The target is a bacterial DUF2793 domain-containing protein.

Target sequence: MVTRIPNAAALARCNAQVDRLDAGTGPGYIELRSGTQPAFGDAPATGMVLVTIPLQTPAFGDAVDQSPGARATLNGVPSANASAAGTAGWFRAYDGDANPVQDGAISVAGGGGEMEIDNLAISANALVTITSWNVDELESA

Starting nanobody, numbered sequentially along the chain: EVQLVESGGGVVQPGGSLRLSCVASRISLGLDLIAWYRQTPGNQRDWLATIFSIDEPAYADSVKGRFTVSRDNAKNTVYLQMNSLRPEDTALYYCRDLRYDYWGQGTLVTVSS

Predicted starting complex, target first:
């Protein structure tokens, strides 16, 4: 048994997810953390906070058809200077009122993470740049 | 336990300047995710600025260019420098720790001609 959704539904679901980043009174933001991503999004965050990075408003562009599925792409090239040294393992994204929105894996370009950054080995005060973060609403095969 | 205490509010004339302080007790290393808000009677609190990692403050459009957030980690203090003040800046000003969701008691700023 395979769930399938039409393109319009995939676009709407993708937009609904990314638009939550804009729901707060200030800008959405990302915490990049060391350690291992928790088993689910409501679990307490683990690891050390390495950097907090503000997002643009809106944080993402409108979702587009990927045939199959839908994709929204992060606006701009968000960056910040790290507050601690460590190896980036995962991220949690929040709206501007600190409500969690989404967790994911981090990699360098081509590494398969939901979010890509320029370097996983982070030094204190080093500039950390999000080079890619796409949010996909996938269709089953 | 985290406590935040605002200070530095007062009465100033239009065009004047004021620096607010937000002193944090028992906060761990770093003063990122400290935000400033203001509230006028009968309204919700308006977001003004958030300090993220060391060099990434964000500002609301209404205060960009006039207000500057900074921190002094040795004093566990975040500052809001307010310049070119206008009567519409009259409000109760709060700081907030976004990570732990703590608020200060507020400090009153009055801008009157």
């Amino acid at each position: 048994m395979v769930t399938r959704i039409p393109n319009a539904a995939a676009l709407a679901r993708c937009n609904a997810q990314v638009d939550r980043l804009d729901a707060g009174t200030g800008p959405g933001y990302i915490e990049l953390r060391s350690g291992t991503q928790p088993a689910f999004g409501d679990a307490p965050a683990t690891g050390m906070v390495l950097v907090t990075i503000p997002l643009q408003t809106p944080a993402f562009g409108d979702a587009v058809d990927q045939s199959p599925g839908a994709r929204a792409t992060l606006n701009g090239v968000p960056s910040a200077n790290a507050s601690a040294a460590g190896t980036a393992g995962w991220f949690r994204a929040y709206d501007g009122d600190a409500n969690p929105v989404q967790d994911g894996a981090i990699s360098v370009a081509g590494g398969g993470g939901e979010m890509e950054i320029d370097n996983l080995a982070i030094s204190a005060n080093a500039l950390v740049t999000i080079t890619s973060w796409n949010v996909d609403e996938l269709e089953s095969a | 336990e985290v406590q935040l205490v605002e200070s530095g509010g007062g009465v100033v004339q239009p065009g004047g300047s004021l620096r607010l302080s937000c002193v944090a007790s028992r906060i761990s290393l770093g003063l990122d995710l400290i935000a400033w808000y203001r509230q006028t009677p009968g309204n919700q609190r308006d977001w003004l600025a958030t300090i993220f990692s060391i060099d990434e403050p964000a500002y609301a459009d209404s205060v960009k260019g006039r207000f500057t957030v900074s921190r002094d980690n040795a004093k566990n203090t975040v500052y809001l420098q307010m310049n070119s003040l206008r009567p519409e800046d009259t409000a109760l000003y709060y700081c907030r720790d976004l990570r732990y969701d703590y608020w200060g008691q507020g400090t009153l700023v009055t801008v009157s001609s």

All structures and binding changes described here are computed predictions, not laboratory observations.

## Variant 1: positions 33 and 53

With arginine in place of Leu33 in CDR1 and asparagine in place of Ser53 in CDR2, the modelled interface deteriorated sharply. The nanobody could no longer be placed reliably. Leu33 had rested against the target's Tyr29 and Thr52, while Ser53 had hydrogen-bonded to Thr52 through both backbone and side chain. Larger, polar replacements may have crowded this patch, but neither swap could be blamed alone. The starting design remained the template.

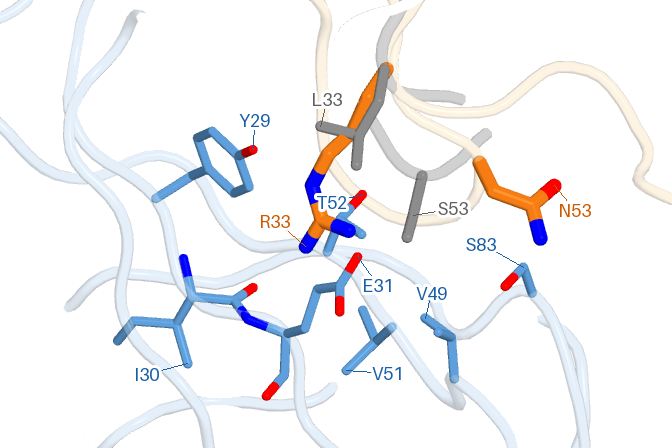
Arginine in place of Leu33 and asparagine in place of Ser53, overlaid on the template's pose near target Tyr29 and Thr52, with old side chains gray, new ones orange and target residues blue. Here and below, any dashes link polar atoms that lie close in one sampled model; some don't hold up in repeat predictions, and the text doesn't count them.

## Variant 2: position 98

Lysine in place of Leu98 in CDR3 was predicted to impair binding. The leucine had lain against the target's Asp97, yet the positive lysine hydrogen-bonded to the backbone of target Gly96 instead of pairing with that acid. The nanobody's Arg96 also lost its salt bridge to Asp97, and Ser53 lost some bonding to target Thr52. The new bond apparently did not repay these losses, and the swap was dropped.

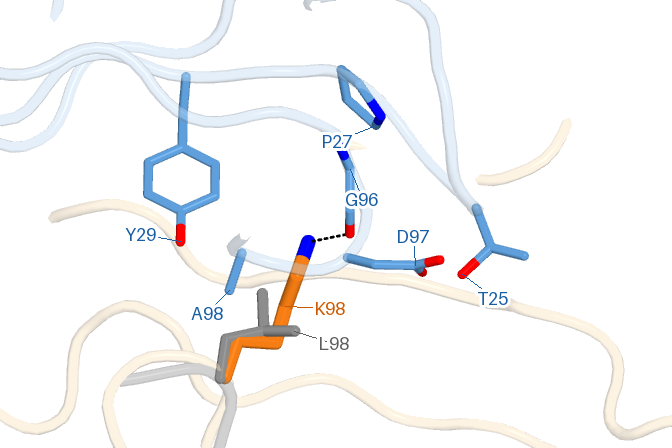
Lysine in place of Leu98, with target Gly96, Asp97 and Ala98.

## Variant 3: position 52

A variant with glutamate in place of Phe52 in CDR2 was expected to be a much weaker binder. Its position on the target became uncertain. The phenylalanine ring had covered the target's Pro27, Tyr29, Thr52 and Pro54, a largely nonpolar surface that would offer a charged group little compensation for shedding water. Phe52 stayed.

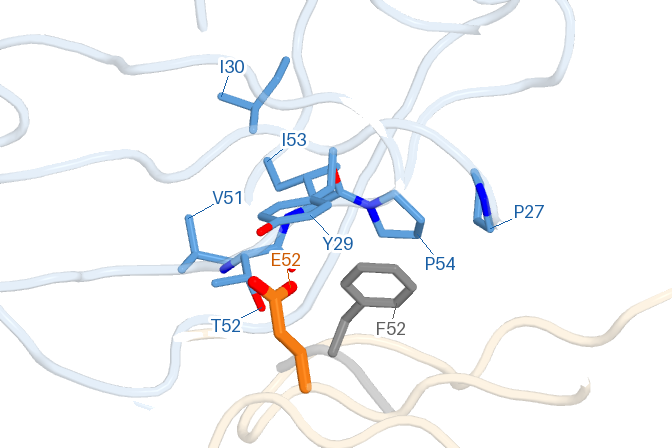
Glutamate in place of Phe52, overlaid on the template's pose beside target Pro27, Tyr29, Thr52 and Pro54.

## Variant 4: position 99

The modelled interface deteriorated with threonine in place of Arg99 in CDR3. The arginine had formed a salt bridge with the target's Glu31, despite lying near the like-charged target Arg33. Short, neutral threonine made no lasting contact. The nanobody's Tyr37 gained a hydrogen bond to target Thr25, but its Asp32 and Ser53 lost bonds to target Thr52, so the cost may have spread beyond the salt bridge. The template was unchanged.

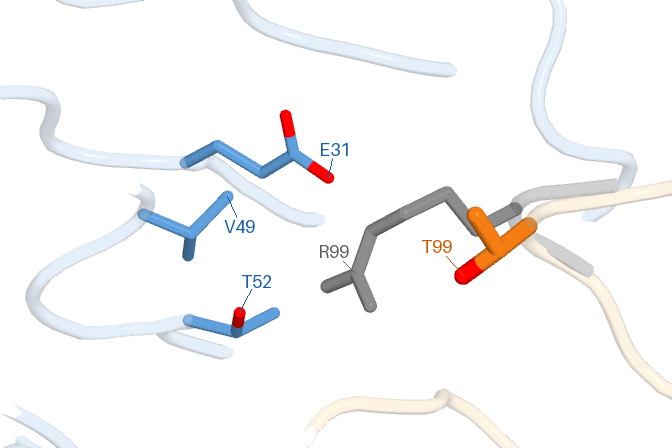
Threonine in place of Arg99, with target Glu31, Val49 and Thr52.

## Variant 5: positions 52 and 96

Asparagine in place of Phe52, combined with glutamine in place of Arg96 in CDR3, was predicted to impair binding severely. No dependable binding arrangement emerged. The pair removed both the ring covering the target's proline-flanked patch and the charge that paired with target Asp97. Neutral amides could replace neither, although their separate costs were unknown. Neither swap was kept.

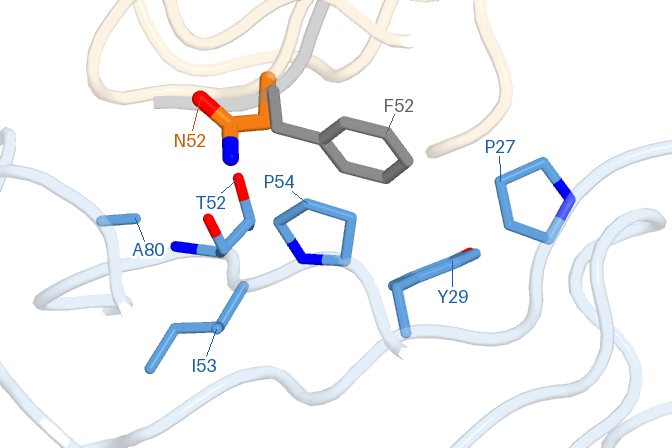
Asparagine in place of Phe52, overlaid on the template's pose near target Pro27, Tyr29 and Pro54.

## Variant 6: position 53

Alanine in place of Ser53 gave what was expected to be a weaker binder. Alanine lacks serine's hydroxyl, but even the backbone bonds to target Thr52 disappeared, leaving only a glancing contact with target Ser83. The nanobody's Asp55 gained contacts with target Ala80 and Asn81, while its Leu33 and Phe52 lost some packing. The hydroxyl may therefore have helped seat the whole loop, and serine was retained.

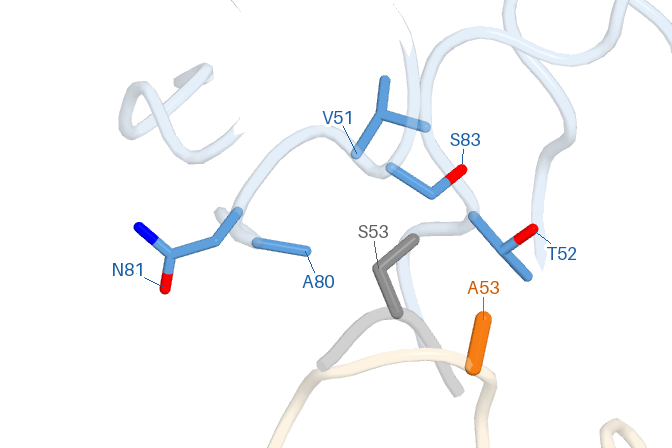
Alanine in place of Ser53, with target Thr52, Asn81 and Ser83.

## Variant 7: position 53

With arginine in place of Ser53, the modelled interface deteriorated greatly, and the complex could not be predicted with confidence. Serine had sat close enough to target Thr52 for their backbones to bond, which probably left little room for a long, charged side chain. Together with the alanine result, this suggested a site suited to something both small and polar. The starting design was still the template.

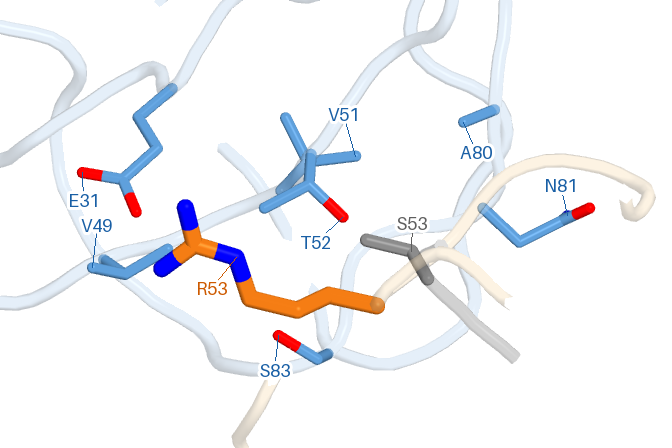
Arginine in place of Ser53, overlaid on the template's pose near target Val51, Thr52 and Asn81.

## Variant 8: position 55

Serine in place of Asp55 in CDR2 was predicted to improve binding. The aspartate had only grazed target Asn81, and the serine made no persistent contact. Nearby, Ser53 traded much of its bonding with target Thr52 for a hydrogen bond to the Asn81 backbone, while Arg99 gained one to Thr52. Removing an unpaired charge may have let the loop settle differently, though the contacts did not clearly explain the gain. This variant became the template.

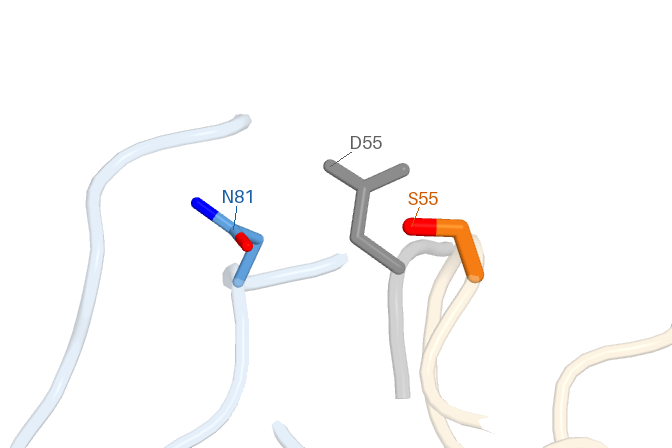
Serine in place of Asp55, with target Asn81.

## Variant 9: positions 33 and 56

The modelled interface improved with valine in place of Leu33 and alanine in place of Glu56 in CDR2. Valine kept the contact with target Tyr29 but not Thr52, and alanine kept target Pro54 but not Ala80. Framework Tyr37 now touched and hydrogen-bonded to target Thr25. Arg96 regained its salt bridge to target Asp97, while Arg99 lost its bonds to target Glu31 and Thr52.

Smaller nonpolar side chains may have allowed a closer fit, but the credit could not be divided between them. Both joined Ser55 in the template.

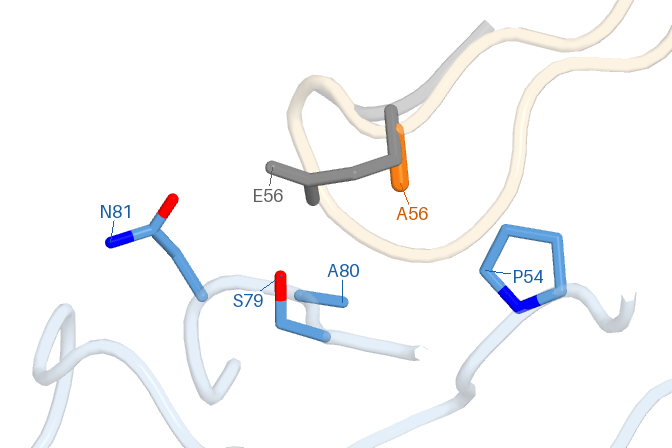
Alanine in place of Glu56, with target Pro54 and Ala80.

## Variant 10: position 31

With phenylalanine in place of Leu31 in CDR1, the nanobody was expected to be a stronger binder. Both side chains leaned on the target's Ser83, but the broad, rigid ring may have covered it better. Ser53 also recovered a backbone-mediated hydrogen bond to target Thr52. Phe31 was carried forward into the template.

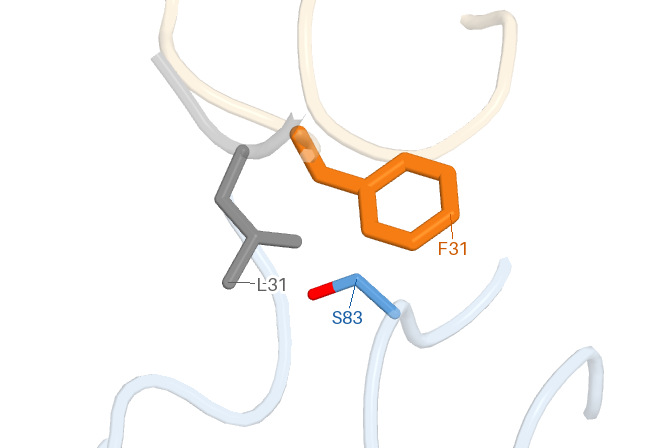
Phenylalanine in place of Leu31, with target Ser83.

## Variant 11: position 52

Leucine in place of Phe52 was predicted to impair binding drastically, leaving the nanobody without a well-defined position. Unlike the earlier glutamate and asparagine, leucine preserved the nonpolar character. The target's Pro27, Tyr29, Thr52 and Pro54 thus seemed to need the breadth of a flat ring as well, in keeping with the tendency of prolines to stack against aromatic faces. The template kept phenylalanine.

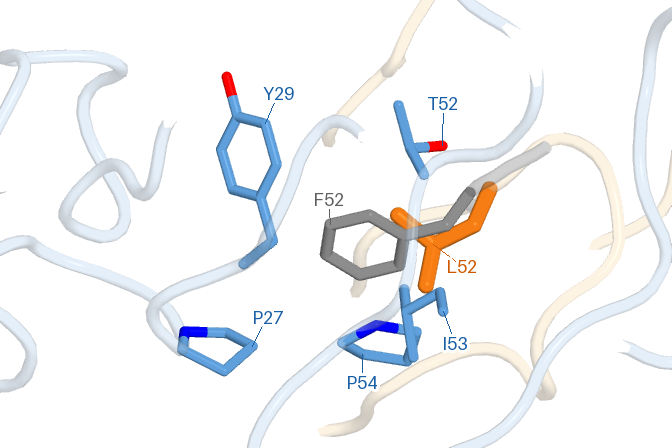
Leucine in place of Phe52, overlaid on the template's pose beside target Pro27, Tyr29, Thr52 and Pro54.

## Variant 12: position 96

Threonine in place of Arg96 made the modelled interface deteriorate markedly. Lacking arginine's reach and charge, it lost the salt bridge to target Asp97 and found no other steady partner. Phe31 also came away from target Ser83, and Leu98 from target Ala98. Tested alone, this swap suggested that the salt bridge anchored the wider interface. It was discarded.

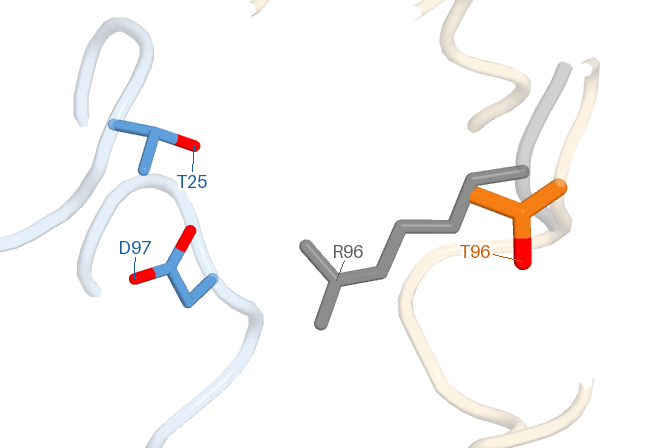
Threonine in place of Arg96, with target Thr25 and Asp97.

## Variant 13: position 54

Valine in place of Ile54 in CDR2 was predicted to leave binding essentially unchanged. Isoleucine had nestled against the target's Ala82, Ser83 and Asn125, whereas valine met Asn81 and Ser83. One carbon smaller but still branched and nonpolar, it apparently served about as well. With no clear gain, the template retained Ile54.

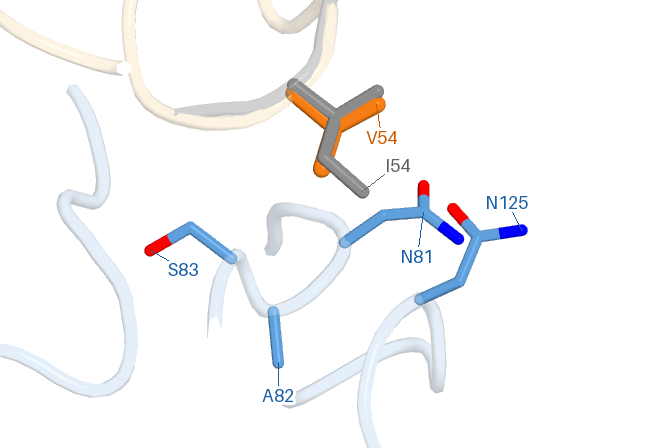
Valine in place of Ile54, with target Asn81, Ala82, Ser83 and Asn125.

## Variant 14: position 54

The variant carrying threonine in place of Ile54 was expected to be a far weaker binder. Threonine touched target Asn81 and hydrogen-bonded to its backbone, but gave up isoleucine's contacts. Although Ser55 reached target Pro54 and Ala80, Val33 lost a contact with target Thr52 and Phe52 lost target Pro27. Because threonine is about the size of valine, polarity was the likelier problem. The swap was not adopted.

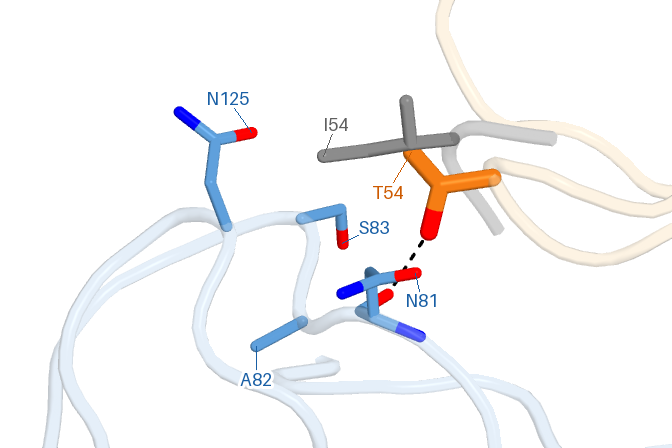
Threonine in place of Ile54, with target Asn81, Ala82, Ser83 and Asn125.

## Variant 15: positions 56 and 96

Glycine in place of Ala56, together with glutamate in place of Arg96, was predicted to impair binding greatly. Neither new residue held a contact. Glycine removed the methyl group that had met target Pro54, and glutamate put a negative charge where a positive one had paired with target Asp97. The earlier threonine result suggested that losing Arg96 could suffice, so glycine's own effect remained unknown. Both swaps were set aside.

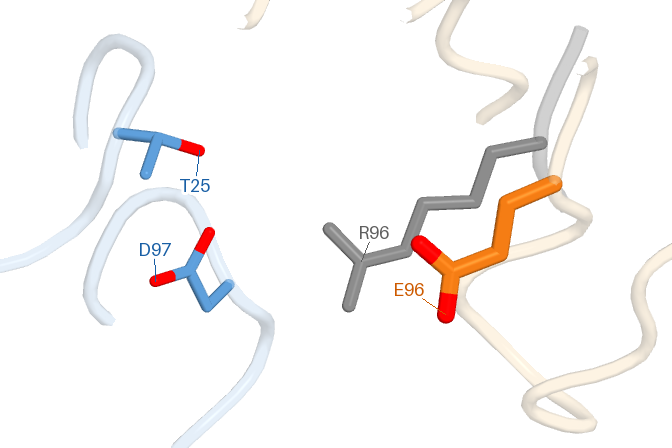
Glutamate in place of Arg96, with target Thr25 and Asp97.

## Variant 16: position 54

The modelled interface deteriorated steeply with asparagine in place of Ile54. Where isoleucine had fitted closely, asparagine merely brushed the target's Asn81, Ala82, Ser83 and Asn125. As with threonine, a polar side chain seemed a poor substitute, even though most of these neighbors are themselves polar. Ile54 stayed.

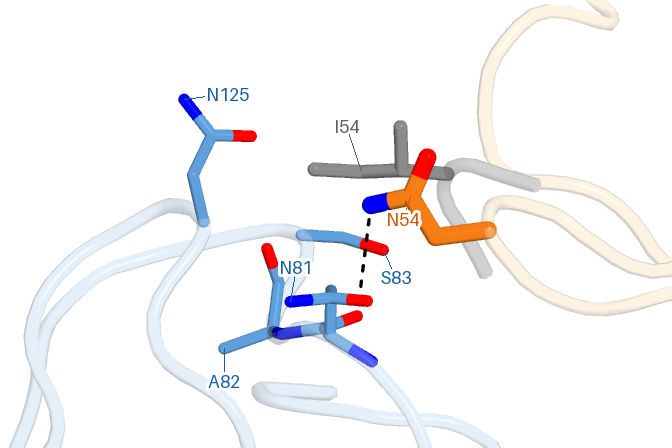
Asparagine in place of Ile54, with target Asn81, Ala82, Ser83 and Asn125.

## Variant 17: positions 96 and 98

Asparagine in place of Arg96 and threonine in place of Leu98 yielded what was expected to be a much weaker binder, with no trustworthy placement on the target. The arginine had supplied the salt bridge to target Asp97, and the leucine had covered Asp97 and Ala98. Shorter, neutral, polar residues probably loosened CDR3's hold on this loop, though their shares could not be separated. The template stood.

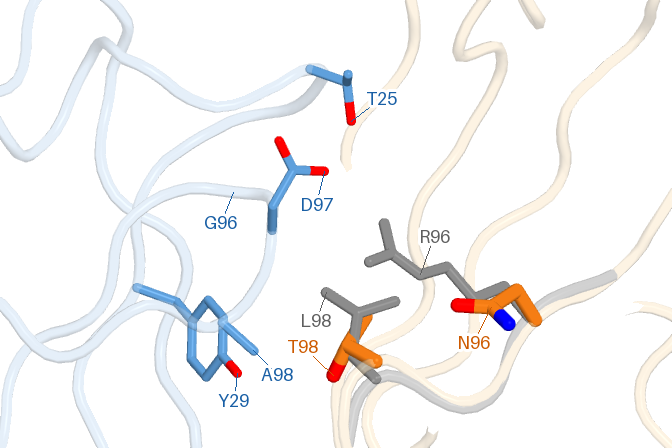
Asparagine in place of Arg96 and threonine in place of Leu98, overlaid on the template's pose near target Gly96, Asp97 and Ala98.

## The resulting design and what the target wants

The best design was variant 10, which differed from the start by Phe31, Val33, Ser55 and Ala56. Its interface was modelled with confidence, and it was predicted to bind far better than the starting nanobody.

Final sequence: EVQLVESGGGVVQPGGSLRLSCVASRISLGFDVIAWYRQTPGNQRDWLATIFSISAPAYADSVKGRFTVSRDNAKNTVYLQMNSLRPEDTALYYCRDLRYDYWGQGTLVTVSS

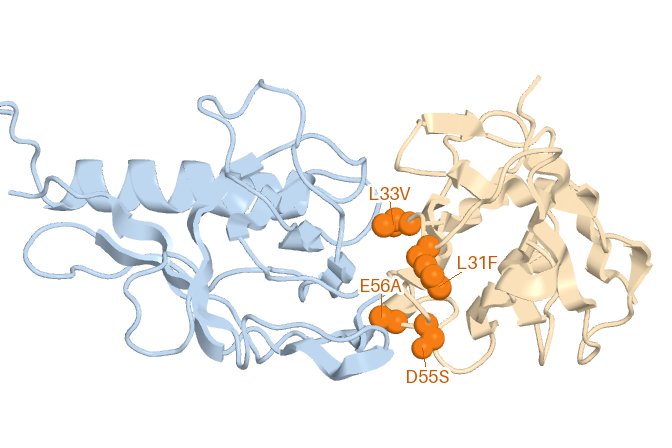
The whole final complex, with the target pale blue, the nanobody pale orange and side chains that differ from the start as orange spheres.

The predictions favored a nanobody with an aromatic ring at position 52 over the target's Pro27, Tyr29, Thr52 and Pro54. Beside it, they favored a small hydrogen-bonding serine at 53 and a branched nonpolar residue, isoleucine or valine, at 54. In CDR3, they favored arginine at 96 to pair with target Asp97, supported by leucine at 98. Framework Tyr37 and Trp47 met the target's Thr25 to Pro27 loop, but were never varied.

Around this core, the predictions favored phenylalanine at 31, neutral serine at 55 and, as a pair, compact nonpolar residues at 33 and 56. Arg99 was preferable to threonine early on, although its salt bridge later proved dispensable. The changes to avoid were losing the ring at 52, adding bulk or removing the hydroxyl at 53, making 54 polar, removing the positive charge at 96 and adding one at 98.